# Fitting a minibinder to a Rieske domain

Our target was a Rieske domain-containing protein from Thioflexithrix psekupsensis, or possibly one domain of it. The site was a stretch of exposed strand and its neighbouring loops, and the partner was a 75-residue minibinder.

Here is the target: MTQLDTDWLPLAELYQIPEQGCLFILVNDDLLLVGREGENVHCFEAKCPHLGYSLELGQVNGDSITCPFHKYRFSLKDGHCRNAICDNLTRYEVKIENQHAFVKFNR

And here is the starting binder: QILAEIKFKGKIYRLTRGITGKIIIIMVDSPIDSDEVELFKLLLKEGKKIAKELGIPPNIIIPRMPKSEYEKKYQ

Here is the predicted structure of the unmutated complex.
């Protein structure tokens, strides 16, 4: 691949990403969460945007994760809050090559 | 390659070396019950310890699934 893909972090093969639930991925000090819907893969910062608490303690329910502090529930498909007016999860760009998922992680 | 084994509530979880090109990833060999927060913290801590011992950045992957799905598949 070309120089344009130099910042892509390999995550996992598609079969390793649960369609019910998610992967939690630590990259240095940054915790990411990865959801999958069929061949679509979505990656978010594991941080509740309300007060910045980590979602590592969050309840995973099918295709959503609930922050334990104020019970904001976020979709693992699009990062949107489903039960309140709240900012979305920070989303990272994902690509799929040869059944492998990669995330563009610049920070 | 198995880097460590963690026994938790009668089940063994293995931290393994993942192969994703030239980047070394430490991956747990099976999903965990997402309600087992203490297990998640333990696995993350052990993964960080292993990364330090190997002199690599801590790139650690832990699959979590809802309790109901975990129980159907792994219990």
């Amino acid at each position: 691949m070309t120089q344009l893909d130099t910042d892509w972090l390999p995550l996992a093969e598609l079969y390793q990403i649960p369609e019910q639930g998610c992967l939690f991925i630590l990259v240095n000090d940054d915790l990411l969460l990865v959801g999958r819907e069929g061949e679509n893969v979505h990656c978010f910062e594991a941080k509740c945007p309300h007060l910045g608490y980590s979602l590592e303690l969050g309840q995973v329910n099918g295709d959503s994760i609930t922050c334990p502090f104020h019970k904001y529930r976020f979709s693992l498909k699009d990062g949107h809050c489903r039960n309140a007016i709240c900012d979305n999860l920070t989303r990272y760009e994902v690509k799929i090559e040869n059944q492998h998922a990669f995330v563009k992680f610049n920070r | 390659q198995i880097l460590a084994e963690i026994k938790f509530k009668g089940k063994i979880y293995r931290l393994t070396r993942g192969i994703t090109g030239k980047i070394i990833i430490i991956m747990v060999d099976s999903p965990i019950d997402s309600d087992e927060v203490e297990l998640f913290k333990l696995l993350l801590k052990e993964g960080k310890k292993i990364a330090k011992e190997l002199g690599i950045p801590p790139n650690i992957i832990i699959p979590r699934m809802p309790k109901s799905e975990y129980e159907k598949k792994y219990q």

The binder's fourth strand lay along the target's, with backbone hydrogen bonds to target C22, F24 and L26, while its first helix rested against target F24, L26, E56 and L57. Every structure and outcome here came from prediction, and nobody measured binding. Each mutant was compared with the running best, initially the starting design, and every change was made in the binder.

## 1. K48L

We began in the first helix, where K48 lay against target L26. With leucine there, the design ranked worse. L48 still touched L26, but the pose shifted, tightening along the fourth strand and losing contacts with target P10 and Q16. That trade may explain the cost.

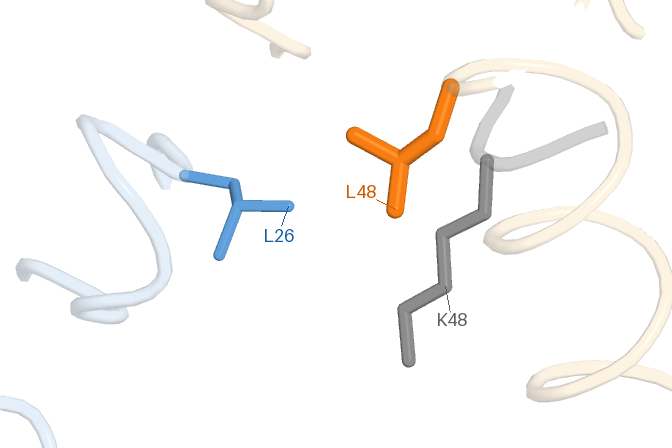
K48L beside target L26, with the old side chain in gray, the new one in orange and target residues in blue. Only one of the repeated predictions is pictured each time, with dashes for its possible hydrogen bonds; the text counts only contacts that most of the models share.

## 2. E69I

Next came E69, in the second helix, which rested on target Q20. Isoleucine left the ranking essentially unchanged, so we kept the starting design. I69 touched the same glutamine, suggesting that this contact did not depend on a charge.

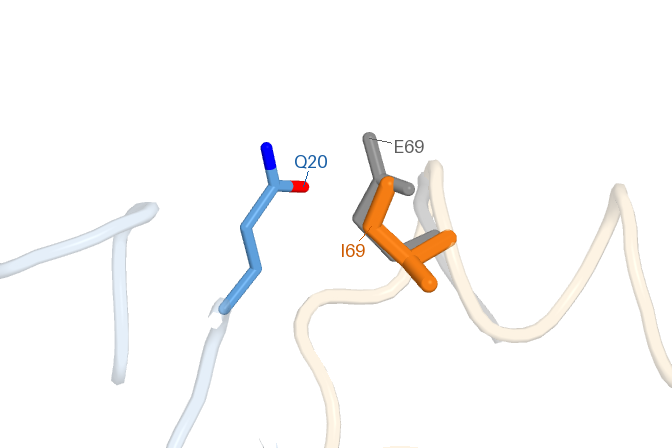
E69I next to target Q20.

## 3. I60M

On the fourth strand, I60 met target L26 through both a backbone hydrogen bond and side-chain packing. The methionine mutant ranked far worse, and the binder could no longer be placed reliably. A flexible, unbranched chain may have supported the strand less well than isoleucine.

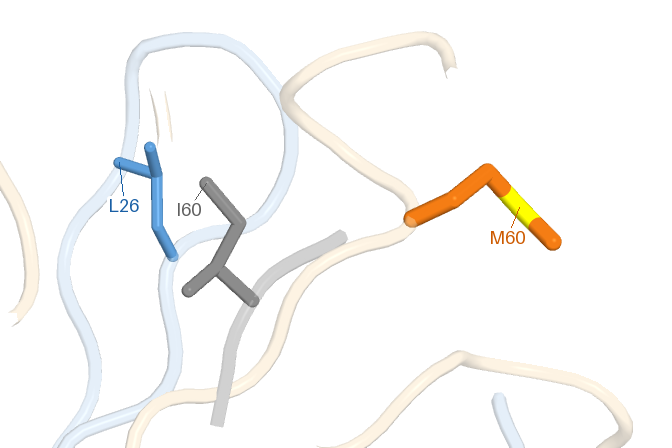
I60M overlaid on the earlier pose, with target L26.

## 4. F40Y

What about adding a hydroxyl to F40, the helix residue that sat against target F24 and E56? This change was expected to hurt. Y40 kept E56 but lost F24, so the polar tip probably drew the ring away from its aromatic partner.

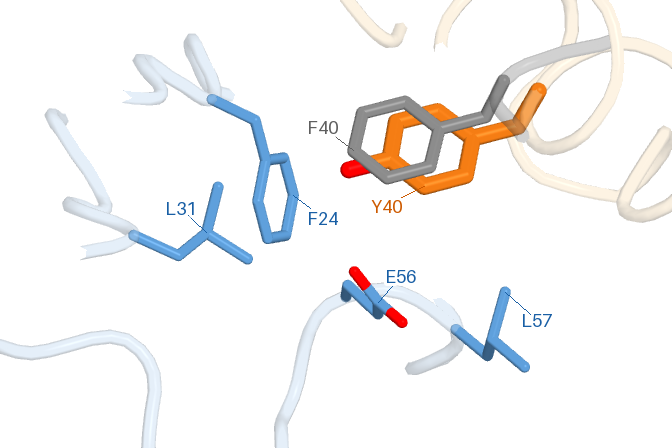
F40Y among target F24, L31, E56 and L57.

## 5. S34T

S34, in a binder loop, touched target V60, and threonine added one methyl group. The mutant ranked worse. Notice that T34 kept the contact and even gained a hydrogen bond to the V60 backbone. The contacts alone did not explain the decline.

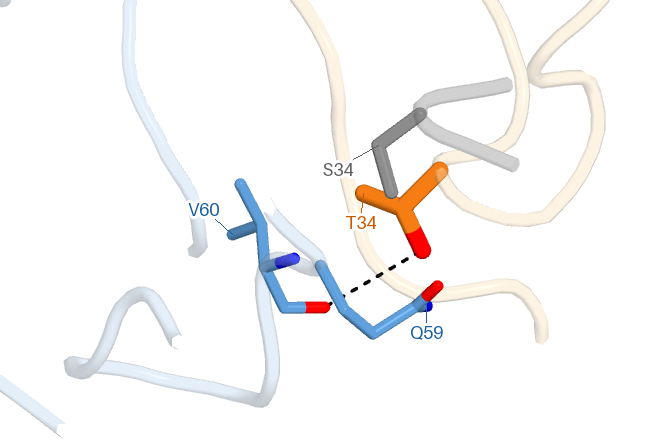
S34T near target Q59 and V60.

## 6. P63I

Back on the fourth strand, P63 leaned on target L23. Swapping in isoleucine was expected to hurt badly, and no dependable pose emerged. Isoleucine normally suits strands, so proline's ring may have been holding a particular backbone shape.

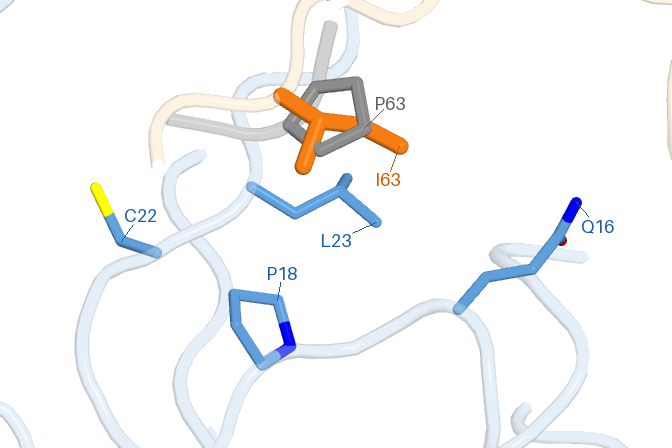
P63I with target Q16, P18, C22 and L23.

## 7. R64N

Its neighbour R64 paired with the backbone of target C22, lay across F24, and hydrogen-bonded to the backbones of E56 and G58. Asparagine ranked far worse, leaving the binder's position uncertain. Presumably this short, neutral side chain could not reach across to the target loop.

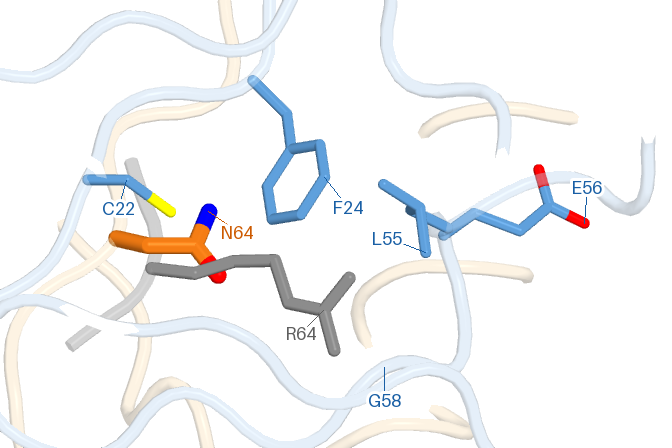
R64N with target C22, F24, E56 and G58.

## 8. S34Y

We returned to S34, against target V60, this time with tyrosine. The design ranked far worse and had no convincing pose. Threonine had cost something and tyrosine much more, which suggested that there was little room here.

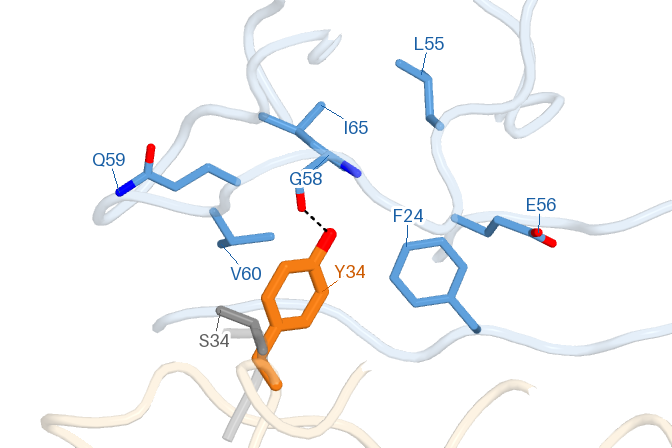
S34Y amid target F24, E56, G58, Q59 and V60.

## 9. P63V

Valine offered a smaller replacement for P63, the proline on target L23. It too ranked far worse, with no trustworthy placement. Since valine is close to proline in size, ring geometry seemed a likelier explanation than bulk.

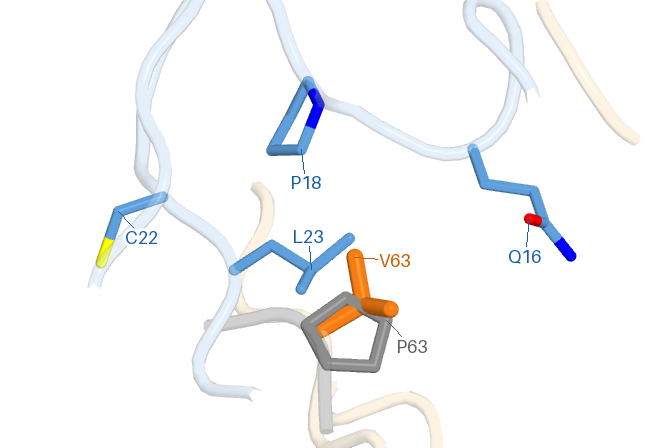
P63V with target Q16, P18, C22 and L23.

## 10. P58L

Just before the fourth strand, loop residue P58 touched target N28 and shared a backbone hydrogen bond with it. Leucine was expected to help, and this mutant became the running best.

L58 itself only grazed target L26, and the gains appeared elsewhere. Binder N59 hydrogen-bonded to the backbone of target P10 and lay against I25, while binder T20 reached target A12. Removing the proline may have freed the loop to settle differently.

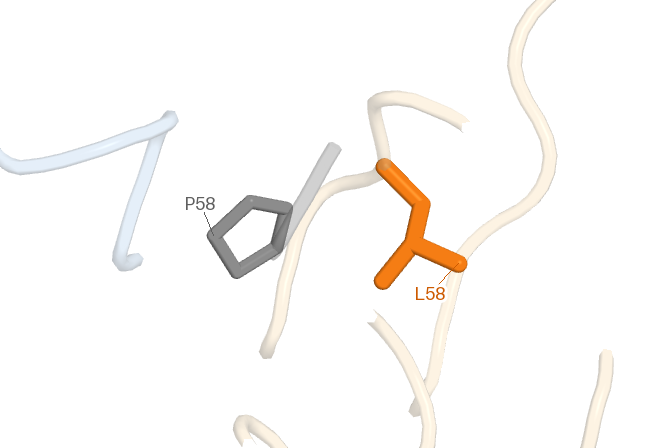
P58L, with the old binder overlaid on the new pose and no target residue near enough to draw.

## 11. M27L

With L58 now in place, we came to M27, on the third strand, which contacted target Q16. Leucine ranked far worse. L27 found no lasting partner, and although binder L58 engaged target L26 and N28, contacts with A12 and the P10 backbone vanished. Methionine's length and flexibility may have mattered.

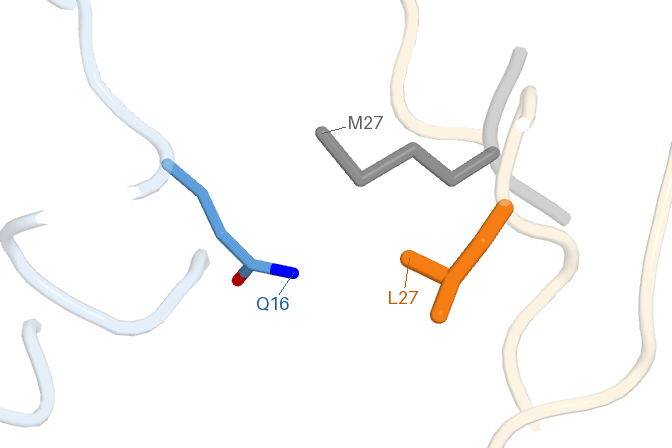
M27L near target Q16.

## 12. I60E

Glutamate put a charge at I60, which paired with and packed against target L26. This was expected to hurt severely, and the model settled on no reliable pose. A carboxylate beside leucine would be costly to bury, and like methionine, glutamate lacks isoleucine's branching near the backbone.

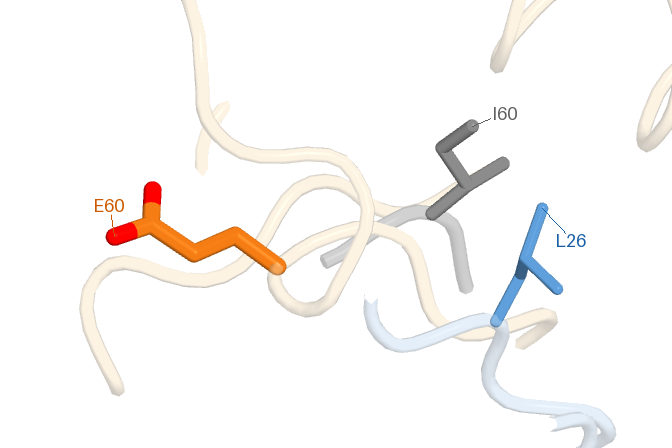
I60E overlaid on the earlier pose, with target L26.

## 13. I62V

I62 held target F24 through a backbone hydrogen bond, and valine trimmed its side chain by one carbon. That small change ranked far worse. The bond survived, and only binder T20's contact with target A12 was lost, hardly enough to explain the drop. Perhaps the missing carbon had supported the binder's own packing.

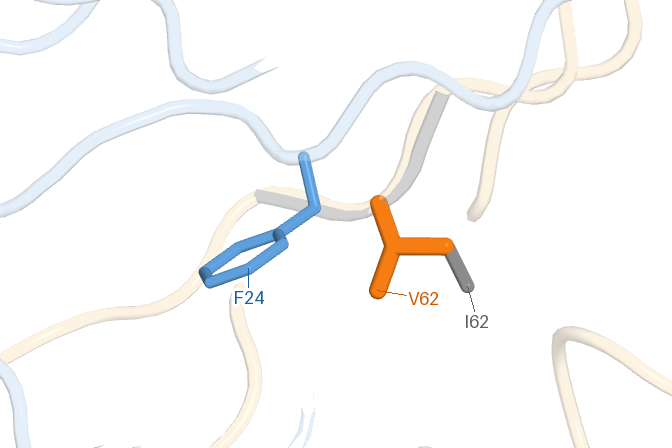
I62V beside target F24.

## 14. M27H

Histidine was another option for M27, the partner of target Q16. The result ranked far worse. H27 made no consistent target contact, and binder N59 let go of target P10 and I25 as L58 engaged N28. Like leucine, the ring probably could not reproduce methionine's flexible reach.

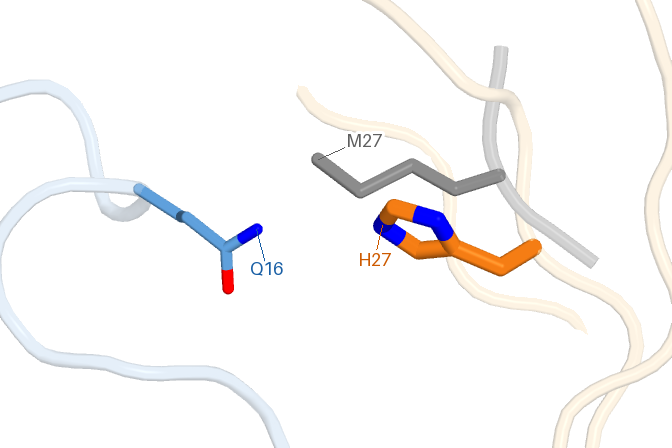
M27H near target Q16.

## 15. I60L

Would an isomer do for I60, against target L26? Leucine ranked worse, though by less than methionine or glutamate had. L60 kept the backbone bond but lost the packing, and binder N59 again lost its contacts while L58 gained some. Together, these substitutions suggested that isoleucine's exact shape counted.

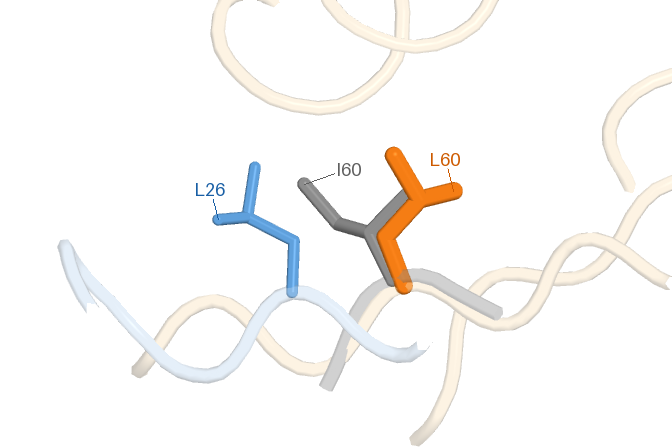
I60L beside target L26.

## 16. R64K

Lysine preserved the charge of R64, which bridged target C22, F24, E56 and G58. It was expected to hurt a great deal. K64 retained most of those contacts and added V60, but lost the hydrogen bond to the E56 backbone. Arginine's broad guanidinium group apparently supplied something that neither lysine nor asparagine could.

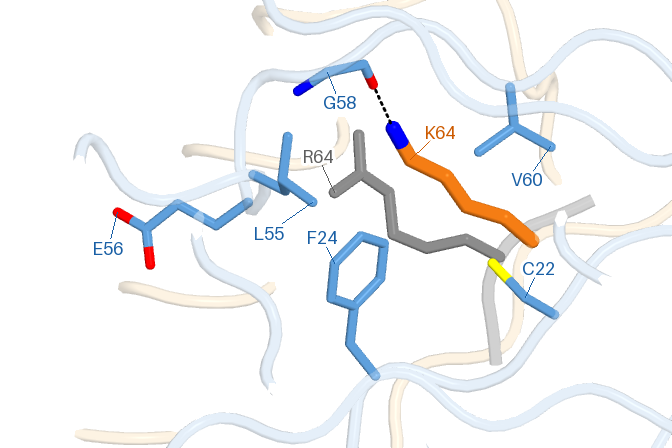
R64K with target C22, F24, E56, G58 and V60.

## 17. I62T

Threonine made I62, the backbone partner of target F24, smaller and more polar. This mutant ranked far worse. The backbone bond persisted, but the pose moved toward target E13 and Y15, giving up contacts with A12, Q16 and V60. As with valine, lost hydrophobic bulk may have unsettled the binder.

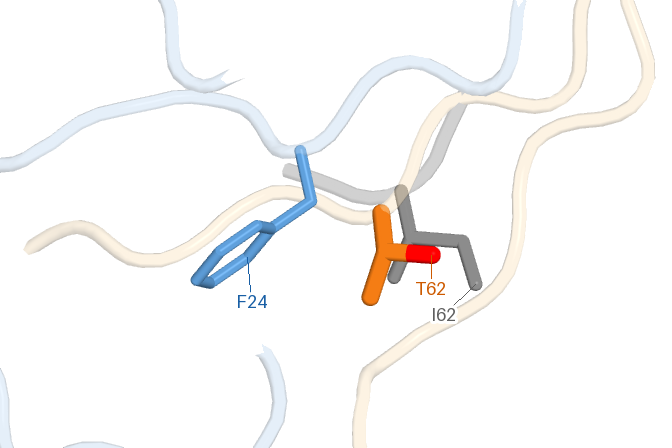
I62T beside target F24.

## 18. I61L

I61 sat on the fourth strand against target L23 and I25. With leucine, the design ranked better and became the running best. L61 kept both partners and added target A12, while binder P63 gained target P18. Moving the branch farther from the backbone probably let the side chain cover more of this hydrophobic patch.

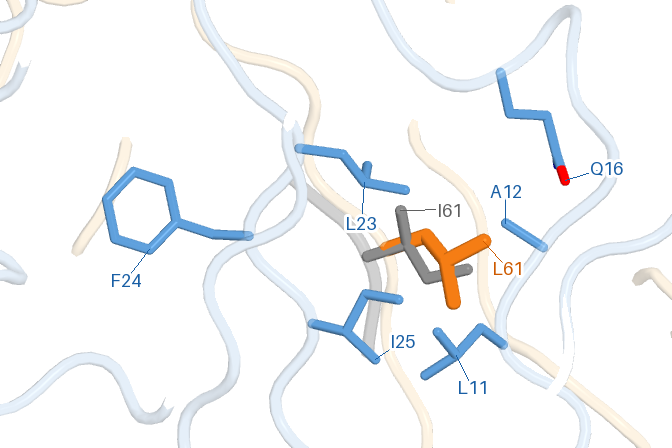
I61L among target L11, A12, L23, F24 and I25.

## What this target wanted

The best design overall carried P58L and I61L. It ranked far better than the start and had a confidently predicted interface, in which L58 touched target L26 and hydrogen-bonded to N28.

Its sequence was: QILAEIKFKGKIYRLTRGITGKIIIIMVDSPIDSDEVELFKLLLKEGKKIAKELGIPLNILIPRMPKSEYEKKYQ

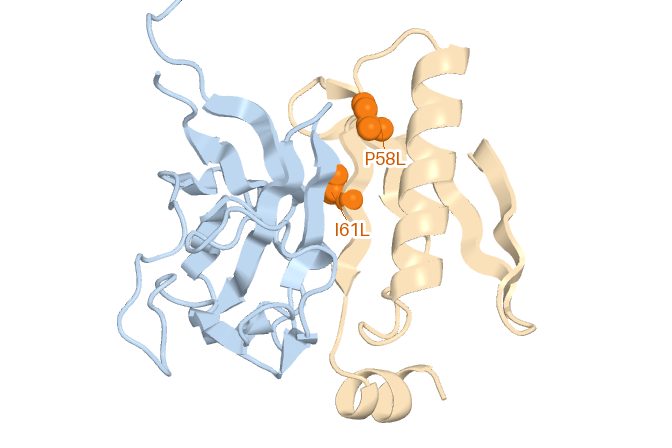
The final complex, with the target in pale blue, the binder in pale orange and the changed side chains as orange spheres.

The predictions favored a binder strand paired with target C22, F24 and L26, with closely specified side chains. That meant isoleucine at binder position 60 against target L26, leucine at 61 over target A12, L23 and I25, and a full-sized isoleucine at 62. Proline was preferred at 63, against target P18 and L23, and arginine at 64, reaching across target F24 to the E56 backbone.

Around that strand, they favored leucine over proline at binder position 58, phenylalanine at 40 against target F24, lysine over leucine at 48, and a small serine at 34 beside target V60. Methionine was preferred at 27, although its Q16 contact was absent from the final model. Position 69 accepted either glutamate or isoleucine.

The things to avoid, by these predictions, were extra bulk at binder position 34, a hydroxyl at 40, charge or altered branching at 60, a smaller residue at 62, and replacements for P63 or R64. Even a conservative swap that kept the backbone hydrogen bonds could be expected to hurt.